The target was a YabP/YqfC family sporulation protein from Eubacteriales, or possibly one domain of it. Its site consisted of strands and neighbouring loops, with exposed hydrophobic side chains among charged and polar ones.

Target sequence: MTQVHFYDQTCVHVDGYRQIVSFDTTQVLLRCKKNMLVIEGNALRIASFDEAEITVRGDIAAVRWKVEEAEKHA

The binder was an antibody Fv that began as: VH: QVQLQESGAELMKPGASVKLSCKTSGYDITEHIMEWLKQRPGHGLEWVGEIYPGFGYIKYNEKFKGRATFTADTSSNMAYMQLSSLTTEDSAIYYCARINDEGFNTPIYWGQGTSVTVSS VL: DIVMTQSPSSLSVSAGEKVTLSCKSSQSDLPEKLLKLILAWYQQKPGQAPKLLIYGASTRYSGVPDRFTGSGSGTDFTLTISSVQAEDLAVYYCQNPLFLPKTFGAGTKLELK

The predicted pose of the binder on its target:
């Protein structure tokens, strides 16, 4: 189970992520059990993390789930 | 057993486009990120970008934006990279590689590489 | 972009010697734990794809001999081969695998005398 906690517009804490996929100053991309979580903004930094929890600071614009698309693309 | 099999060598002229393929087996292509990498002699390795087919996620290195296009046919476990407006600087070996889900996004399963030669 | 600076560009040593390869990251304003995550090492032998050696600065990938040791702190990282063998002749790359765009160092070529 993934929980997302907002602290004003400057901090997001995620509990229950699986993997840091990639990041830069405008996005942090996390893999969770069945979905990806996209944290978007400006001046983003990963402030702390461990195997299950991660804290992202900066100007937080959005947090979105990216859900699995339909399997067939032919 | 995870395997990535890349298409054969390509001889191209400047200004043309090339489409490289990567056939995967031993895993579901929709469940993992695949990266494309470029290697020129004397220039080391360069990340072209990545695709996560199951989520429609694609990210390109800015250096290749507008020229590189990643696609996947998930029903056939095929991934593709098309590179347009070729120049001699695009002469390189191109790899597809699957990311390590248990590590920190390091490519651990690699194709054998496809040689692309661009000459006038 | 994070620049990964490797030194030396090439190195010629005798079998059995200890070698140390350097990789410096241009990014310094991250937590120490994260700086280590953006550091991996690869070995590439002629005609082959690269092979992961070390991730997270110091964790050996499965099957990698324990003569290969990754270490470092801050932005300065090293790969040490405690006793070079003939099979270790390769180009070694360090990599930032997480901060976009993902970047590699220019490589260090290891040769035997």
């Amino acid at each position: 189970m993934t929980q997302v906690h907002f602290y004003d517009q400057t901090c997001v804490h995620v509990d229950g992520y699986r993997q840091i996929v990639s990041f830069d100053t405008t996005q942090v991309l996390l893999r969770c059990k069945k979905n990806m979580l996209v944290i978007e903004g400006n001046a983003l930094r990963i402030a702390s993390f461990d195997e299950a929890e991660i804290t992202v600071r900066g100007d937080i614009a959005a947090v979105r789930w990216k859900v699995e698309e339909a399997e067939k693309h032919a | 057993q995870v395997q990535l099999q890349e298409s054969g060598a390509e001889l191209m002229k400047p200004g043309a486009s090339v489409k490289l393929s990567c056939k995967t087996s031993g895993y579901d292509i929709t469940e993992h990120i695949m990266e494309w990498l470029k290697q020129r002699p004397g220039h080391g390795l360069e990340w072209v970008g990545e695709i996560y087919p199951g989520f429609g996620y694609i990210k390109y290195n800015e250096k290749f934006k507008g020229r590189a296009t990643f696609t996947a046919d998930t029903s056939s476990n095929m991934a593709y990279m098309q590179l347009s407006s070729l120049t001699t600087e695009d002469s390189a070996i191109y790899y597809c590689a699957r990311i390590n889900d248990e590590g920190f996004n390091t490519p651990i399963y690699w194709g054998q590489g496809t040689s692309v030669t661009v000459s006038s | 972009d994070i620049v990964m600076t490797q030194s030396p560009s090439s190195l010629s040593v005798s079998a059995g010697e200890k070698v140390t390869l350097s990789c410096k990251s241009s990014q310094s304003d991250l937590p120490e734990k994260l700086l280590k995550l953006i550091l991996a090492w690869y070995q590439q032998k002629p005609g082959q794809a690269p092979k992961l050696l070390i991730y997270g600065a110091s964790t050996r990938y499965s099957g990698v001999p324990d003569r290969f040791t990754g270490s470092g702190s801050g932005t300065d990282f090293t790969l040490t081969i405690s006793s070079v063998q003939a099979e270790d002749l390769a180009v070694y790359y360090c990599q930032n695998p997480l901060f976009l765009p993902k970047t590699f160092g220019a490589g260090t070529k290891l040769e035997l005398k």

Every structure and every effect on binding described here came from computation rather than experiment. Numbering is sequential along each chain and follows no antibody scheme.

In the starting model, the light chain covered a hydrophobic patch. Light-chain Leu34 lay against target Phe23, Ile46 and Phe49, while light-chain Leu98 and Leu100 formed backbone hydrogen bonds with target Phe23. Heavy-chain Phe55 rested among target Asn35, Met36 and Lys66 to Glu68, and heavy-chain Asn105 reached target Gln19 and Val21. Each variant was compared with the parent sequence, meaning the best design up to that point.

When heavy-chain p.Gly54Arg/p.Phe55Leu and light-chain p.Leu100Arg were introduced, the predicted verdict for binding was severe impairment. In the parent sequence, heavy-chain Gly54 had bonded to the backbone of target Glu69, heavy-chain Phe55 had supplied a broad aromatic contact, and light-chain Leu100 had lain against target Ser22 and Asp24. The variant could not be placed reliably on the target, so its contacts were unknown and no single edit could be blamed. None was kept.

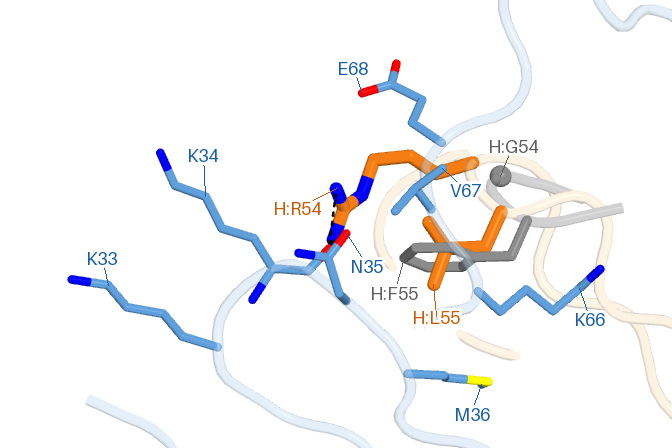
Heavy-chain p.Gly54Arg/p.Phe55Leu is shown with old side chains in gray, new ones in orange, and target residues, including Asn35, Met36 and Glu68, in blue. Each close-up shows one of several predicted models, with close polar atoms joined by dashes; the text follows the consensus of the predictions, so the two can differ.

The binder with heavy-chain p.Asn105Tyr was expected to bind about as avidly as the parent sequence. This CDR-H3 asparagine had hydrogen-bonded to target Gln19 and the backbone of Val21, whereas tyrosine leaned against target Gln19, Val21 and Arg31. Wider packing may have offset the lost hydrogen bonds. Asparagine stayed.

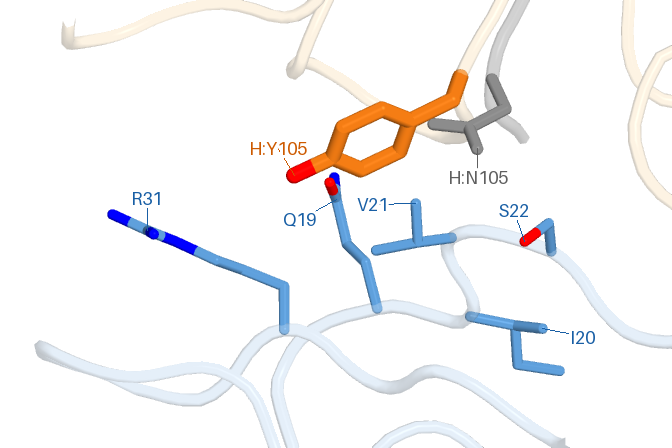
Heavy-chain p.Asn105Tyr is shown with target Gln19, Val21 and Arg31.

Against the target, the heavy-chain p.Gly54Lys variant was predicted to perform better than the parent sequence. The backbone hydrogen bond from this CDR-H2 position to target Glu69 survived, and the lysine added packing against target Glu68. A long, positive side chain plausibly suited this acidic loop, where glycine had offered only backbone. The edit was carried forward.

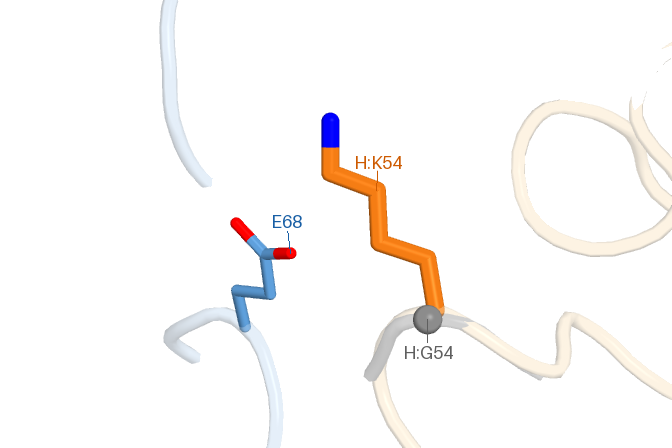
Heavy-chain p.Gly54Lys is shown beside target Glu68.

Light-chain p.Phe99Met, within CDR-L3, favored binding in the model. Phenylalanine had touched target Phe23 and Asp24, while methionine touched only Phe23. Packing of light-chain Leu98 against target Ile20, seen in the starting design, also returned. The flexible methionine may have let the loop settle more comfortably, and it joined the parent sequence.

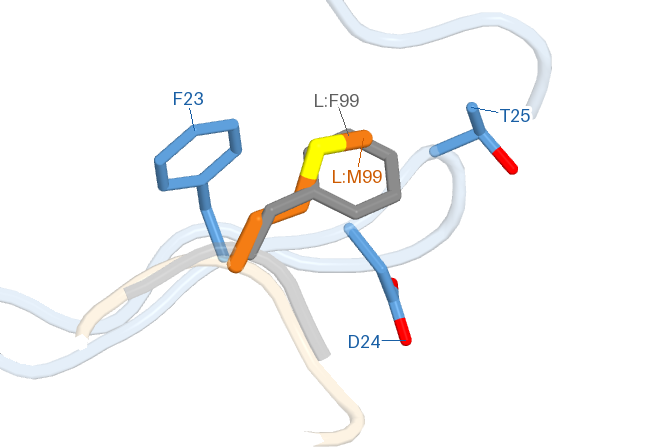
Light-chain p.Phe99Met is shown with target Phe23, Asp24 and Thr25.

When heavy-chain p.Asp101Ser/p.Phe104Tyr and light-chain p.Leu35Gln were introduced, the computed verdict was improvement. Heavy-chain Phe104 had only grazed target Gln19, but tyrosine packed against target Gln19 and Ile20 and hydrogen-bonded to the Ile20 backbone. Heavy-chain Ser101 kept the backbone hydrogen bond that aspartate had made to target Gln19, and light-chain position 35 had no lasting contact with either side chain. The tyrosine hydroxyl offered a visible explanation, but no variant isolated it. All three edits were kept.

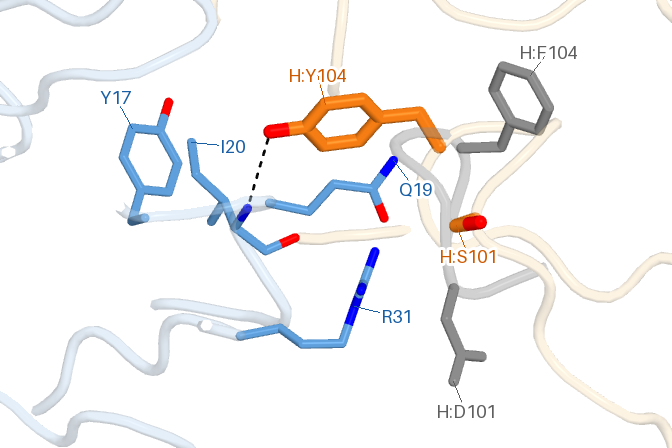
Heavy-chain p.Asp101Ser/p.Phe104Tyr is shown with target Tyr17, Gln19, Ile20 and Arg31.

The binder with heavy-chain p.Ile108Val was predicted to bind roughly as avidly as the parent sequence. Neither side chain at this CDR-H3 position steadily engaged the target, so shortening it by one carbon probably mattered little. The edit was not retained.

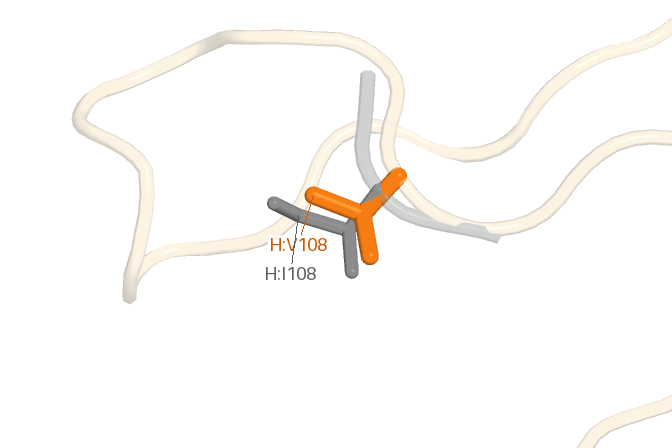
Heavy-chain p.Ile108Val is shown with no target residue near enough to draw.

The variant with heavy-chain p.Phe55Met and light-chain p.Leu37Met performed worse than the parent sequence in the prediction. Heavy-chain Met55 still met target Asn35, Met36, Val67 and Glu68 but missed Lys66, which the ring had reached. Light-chain Met37 lay against target Phe49, as leucine had. Farther off, heavy-chain Ser101 and Tyr104 lost their contacts with target Gln19, and the tyrosine lost its hydrogen bond to target Ile20. A flat ring may have filled the space beside target Lys66 better, although the edits were not separated. Both were discarded.

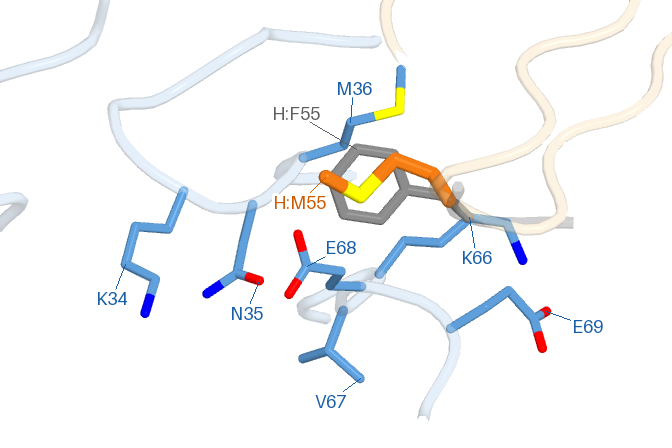
Heavy-chain p.Phe55Met is shown with target Asn35, Met36 and Lys66 to Glu69.

Heavy-chain p.Pro53Leu/p.Pro107Ala, in CDR-H2 and CDR-H3, had an essentially neutral influence on predicted binding. Neither position made persistent contact before or after, although heavy-chain Phe55 gained packing against target Lys34. Proline restricts the backbone, yet these loops apparently tolerated its removal. The parent sequence remained unchanged.

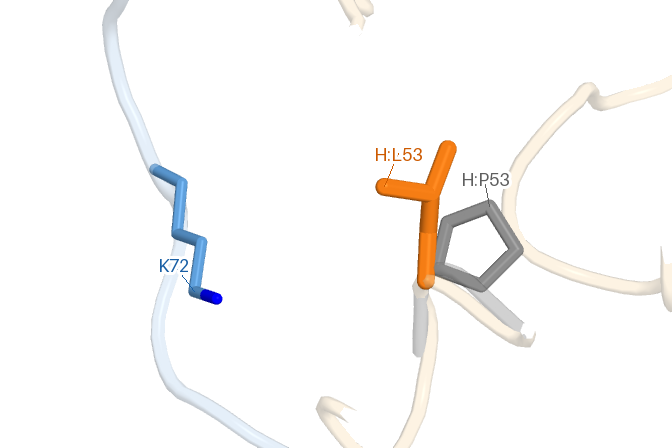
Heavy-chain p.Pro53Leu is shown with target Lys72.

With heavy-chain p.Pro53Ala and light-chain p.Pro97Val introduced, the modelled verdict for binding was improvement. Heavy-chain position 53 still had no steady contact, and light-chain Val97 lost the proline's glancing touch on target Val21. Heavy-chain Lys54 also came close to target Arg31, a normally unfavorable meeting of positive charges. The contacts therefore did not explain the gain, though altered loop geometry was a possibility. Both edits were carried forward.

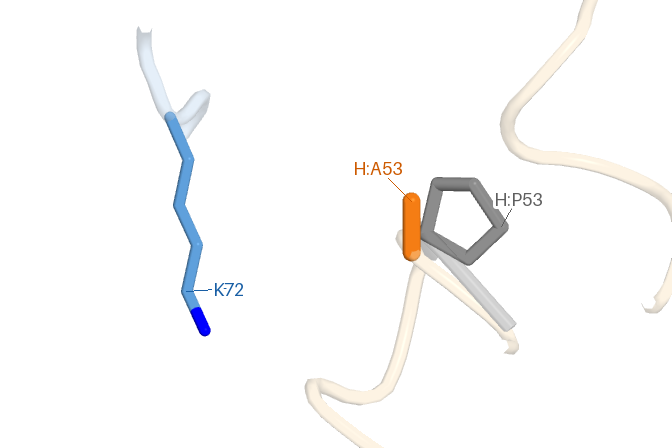
Heavy-chain p.Pro53Ala is shown with target Lys72.

The binder with light-chain p.Leu98Arg was expected to bind less avidly than the parent sequence. Arginine preserved leucine's packing against target Ile20 and Phe23 and its backbone bond to Phe23, and it added a hydrogen bond to the Ile20 backbone. Heavy-chain Tyr104, however, lost its own bond to that backbone and its packing against target Gln19 and Ile20. The arginine may have competed with the tyrosine while bringing a charge into hydrophobic surroundings. Leucine was retained.

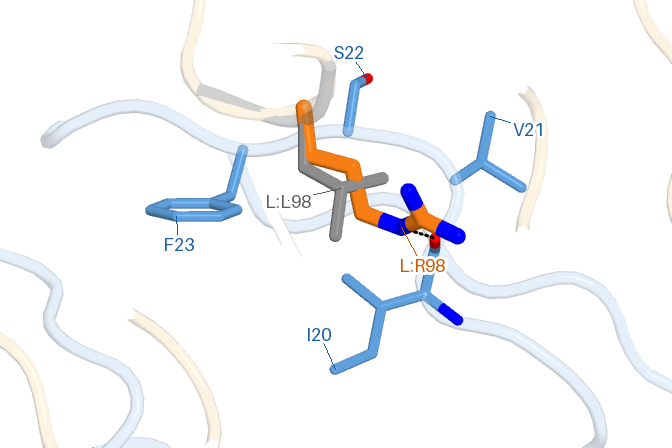
Light-chain p.Leu98Arg is shown with target Ile20 to Phe23.

Against the target, the light-chain p.Leu34Ala variant was computed to perform worse than the parent sequence. This CDR-L1 leucine had spanned target Phe23, Ile46 and Phe49, whereas alanine reached only Phe49. The shorter side chain probably left part of the hydrophobic patch uncovered, and the edit was dropped.

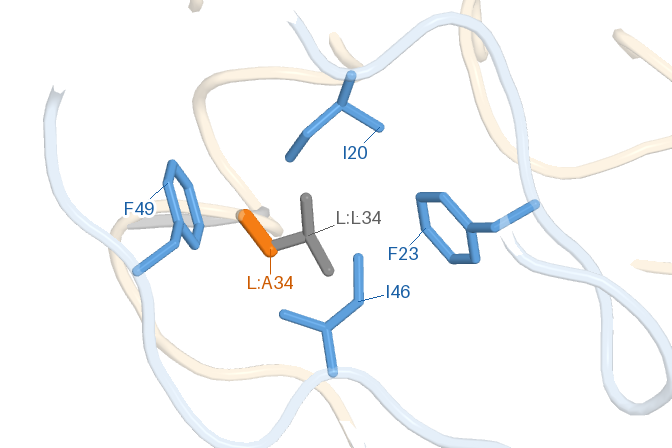
Light-chain p.Leu34Ala is shown with target Ile20, Phe23, Ile46 and Phe49.

Heavy-chain p.Lys59His/p.Ser101Gln with light-chain p.Leu37Val had a roughly neutral influence on modelled binding. Heavy-chain position 59 stayed marginal, brushing target Asp24 as well as Gln27. Heavy-chain Gln101 kept the backbone bond to target Gln19, and light-chain Val37 still met target Phe49. Heavy-chain Tyr104 lost its hold on target Gln19 and Ile20, but gains elsewhere may have compensated. Heavy-chain Thr74 bonded to the target Lys72 backbone, heavy-chain Asn105 bonded to target Gln19, and light-chain Leu100 packed against target Phe23. The edits were not adopted.

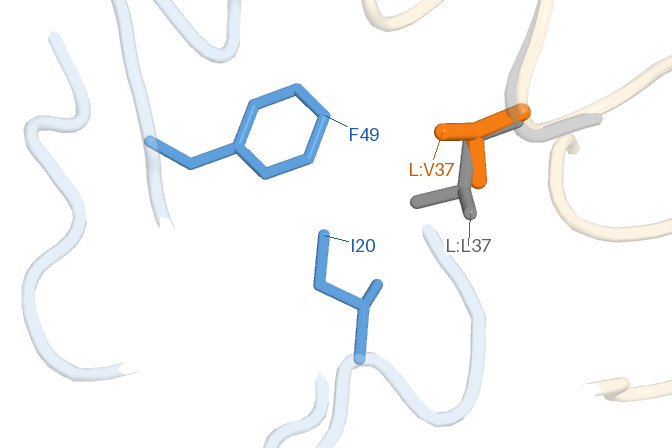
Light-chain p.Leu37Val is shown with target Ile20 and Phe49.

When heavy-chain p.Asn105Gly and light-chain p.Leu34Phe were introduced, the predicted verdict was a large impairment. The glycine lost asparagine's hydrogen bond to the target Val21 backbone and scarcely reached target Gln19. The phenylalanine added target Ile20 to leucine's contacts, and heavy-chain Tyr52 gained target Arg31. However, light-chain Ile38 left target Phe23, and heavy-chain Tyr104 lost its bond to target Ile20. Either the missing polar side chain or crowding by the ring could have contributed. Neither edit was kept.

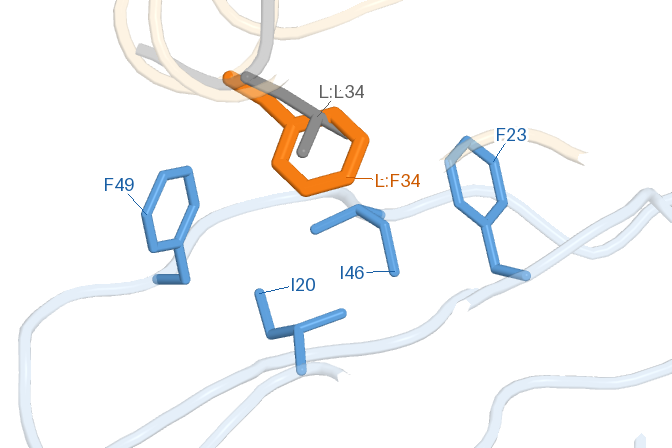
Light-chain p.Leu34Phe is shown with target Ile20, Phe23, Ile46 and Phe49.

The binder with heavy-chain p.Gly56Tyr/p.Lys59Gln and light-chain p.Leu34Phe was expected to bind far less avidly than the parent sequence. Heavy-chain Tyr56 packed against target Glu69, which glycine had only skimmed, and heavy-chain Gln59 remained at the fringe of target Gln27. Other gains included a salt bridge from heavy-chain Lys54 to target Glu68. Yet light-chain Phe34 traded target Phe23 for Ile20, and light-chain Leu30 and Ile38 also lost target Phe23. Sharing this ring with the preceding variant suggested that it was too bulky for the patch, although it was never tested alone. The parent sequence stood.

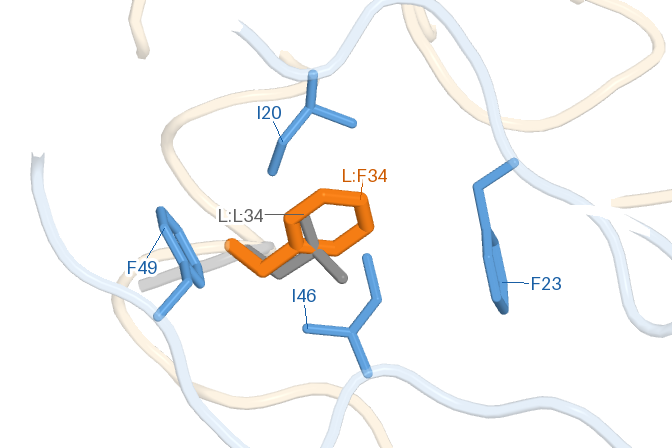
Light-chain p.Leu34Phe appears among target Ile20, Phe23, Ile46 and Phe49.

Against the target, the light-chain p.Leu30Trp variant was predicted to perform about on par with the parent sequence. Tryptophan lay against target Phe23, as leucine had. Light-chain Met99 gained contact with target Asp24, while light-chain Ile38 lost target Phe23. The larger ring apparently redistributed the packing without net benefit, and it was not kept.

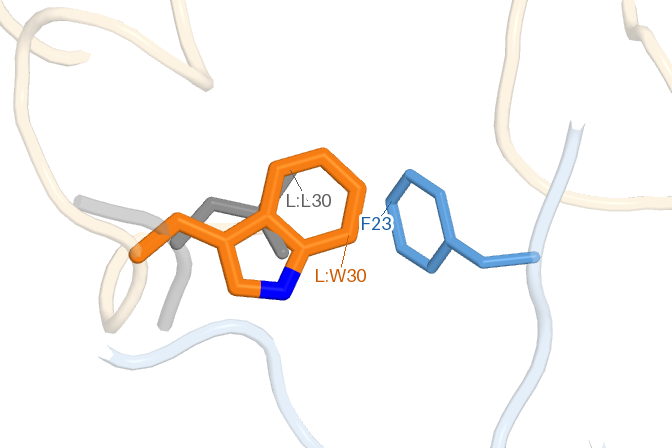
Light-chain p.Leu30Trp is shown beside target Phe23.

The best design overall carried heavy-chain p.Pro53Ala/p.Gly54Lys/p.Asp101Ser/p.Phe104Tyr and light-chain p.Leu35Gln/p.Pro97Val/p.Phe99Met. Its interface was modelled with confidence, and it was predicted to bind far better than the starting design.

Final sequence: VH: QVQLQESGAELMKPGASVKLSCKTSGYDITEHIMEWLKQRPGHGLEWVGEIYAKFGYIKYNEKFKGRATFTADTSSNMAYMQLSSLTTEDSAIYYCARINSEGYNTPIYWGQGTSVTVSS VL: DIVMTQSPSSLSVSAGEKVTLSCKSSQSDLPEKLQKLILAWYQQKPGQAPKLLIYGASTRYSGVPDRFTGSGSGTDFTLTISSVQAEDLAVYYCQNVLMLPKTFGAGTKLELK

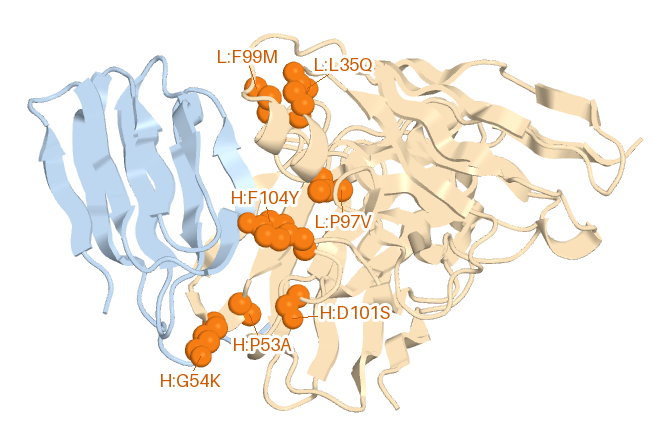
The whole final complex is shown with the target in pale blue, the binder in pale orange, and side chains that differ from the start as orange spheres.

Taken together, the predictions favored aliphatic cover over target Ile20, Phe23, Ile46 and Phe49. That meant leucine at light-chain positions 34 and 98, methionine at light-chain 99, and backbone hydrogen bonds from light-chain Leu98 and Leu100 to target Phe23. Light-chain positions 30 and 37 appeared more tolerant of changes in hydrophobic size.

On the heavy chain, the predictions favored Lys54 beside the target's acidic loop and, on the evidence of combined edits only, aromatic Phe55 near target Met36 and Tyr104 at target Gln19 and Ile20. Heavy-chain position 105 accepted either asparagine or tyrosine. The models argued against alanine at light-chain 34 and arginine at light-chain 98, and less certainly against phenylalanine at light-chain 34 and glycine at heavy-chain 105. Added polar contacts did not rescue predicted binding when much of the packing around target Phe23 was lost.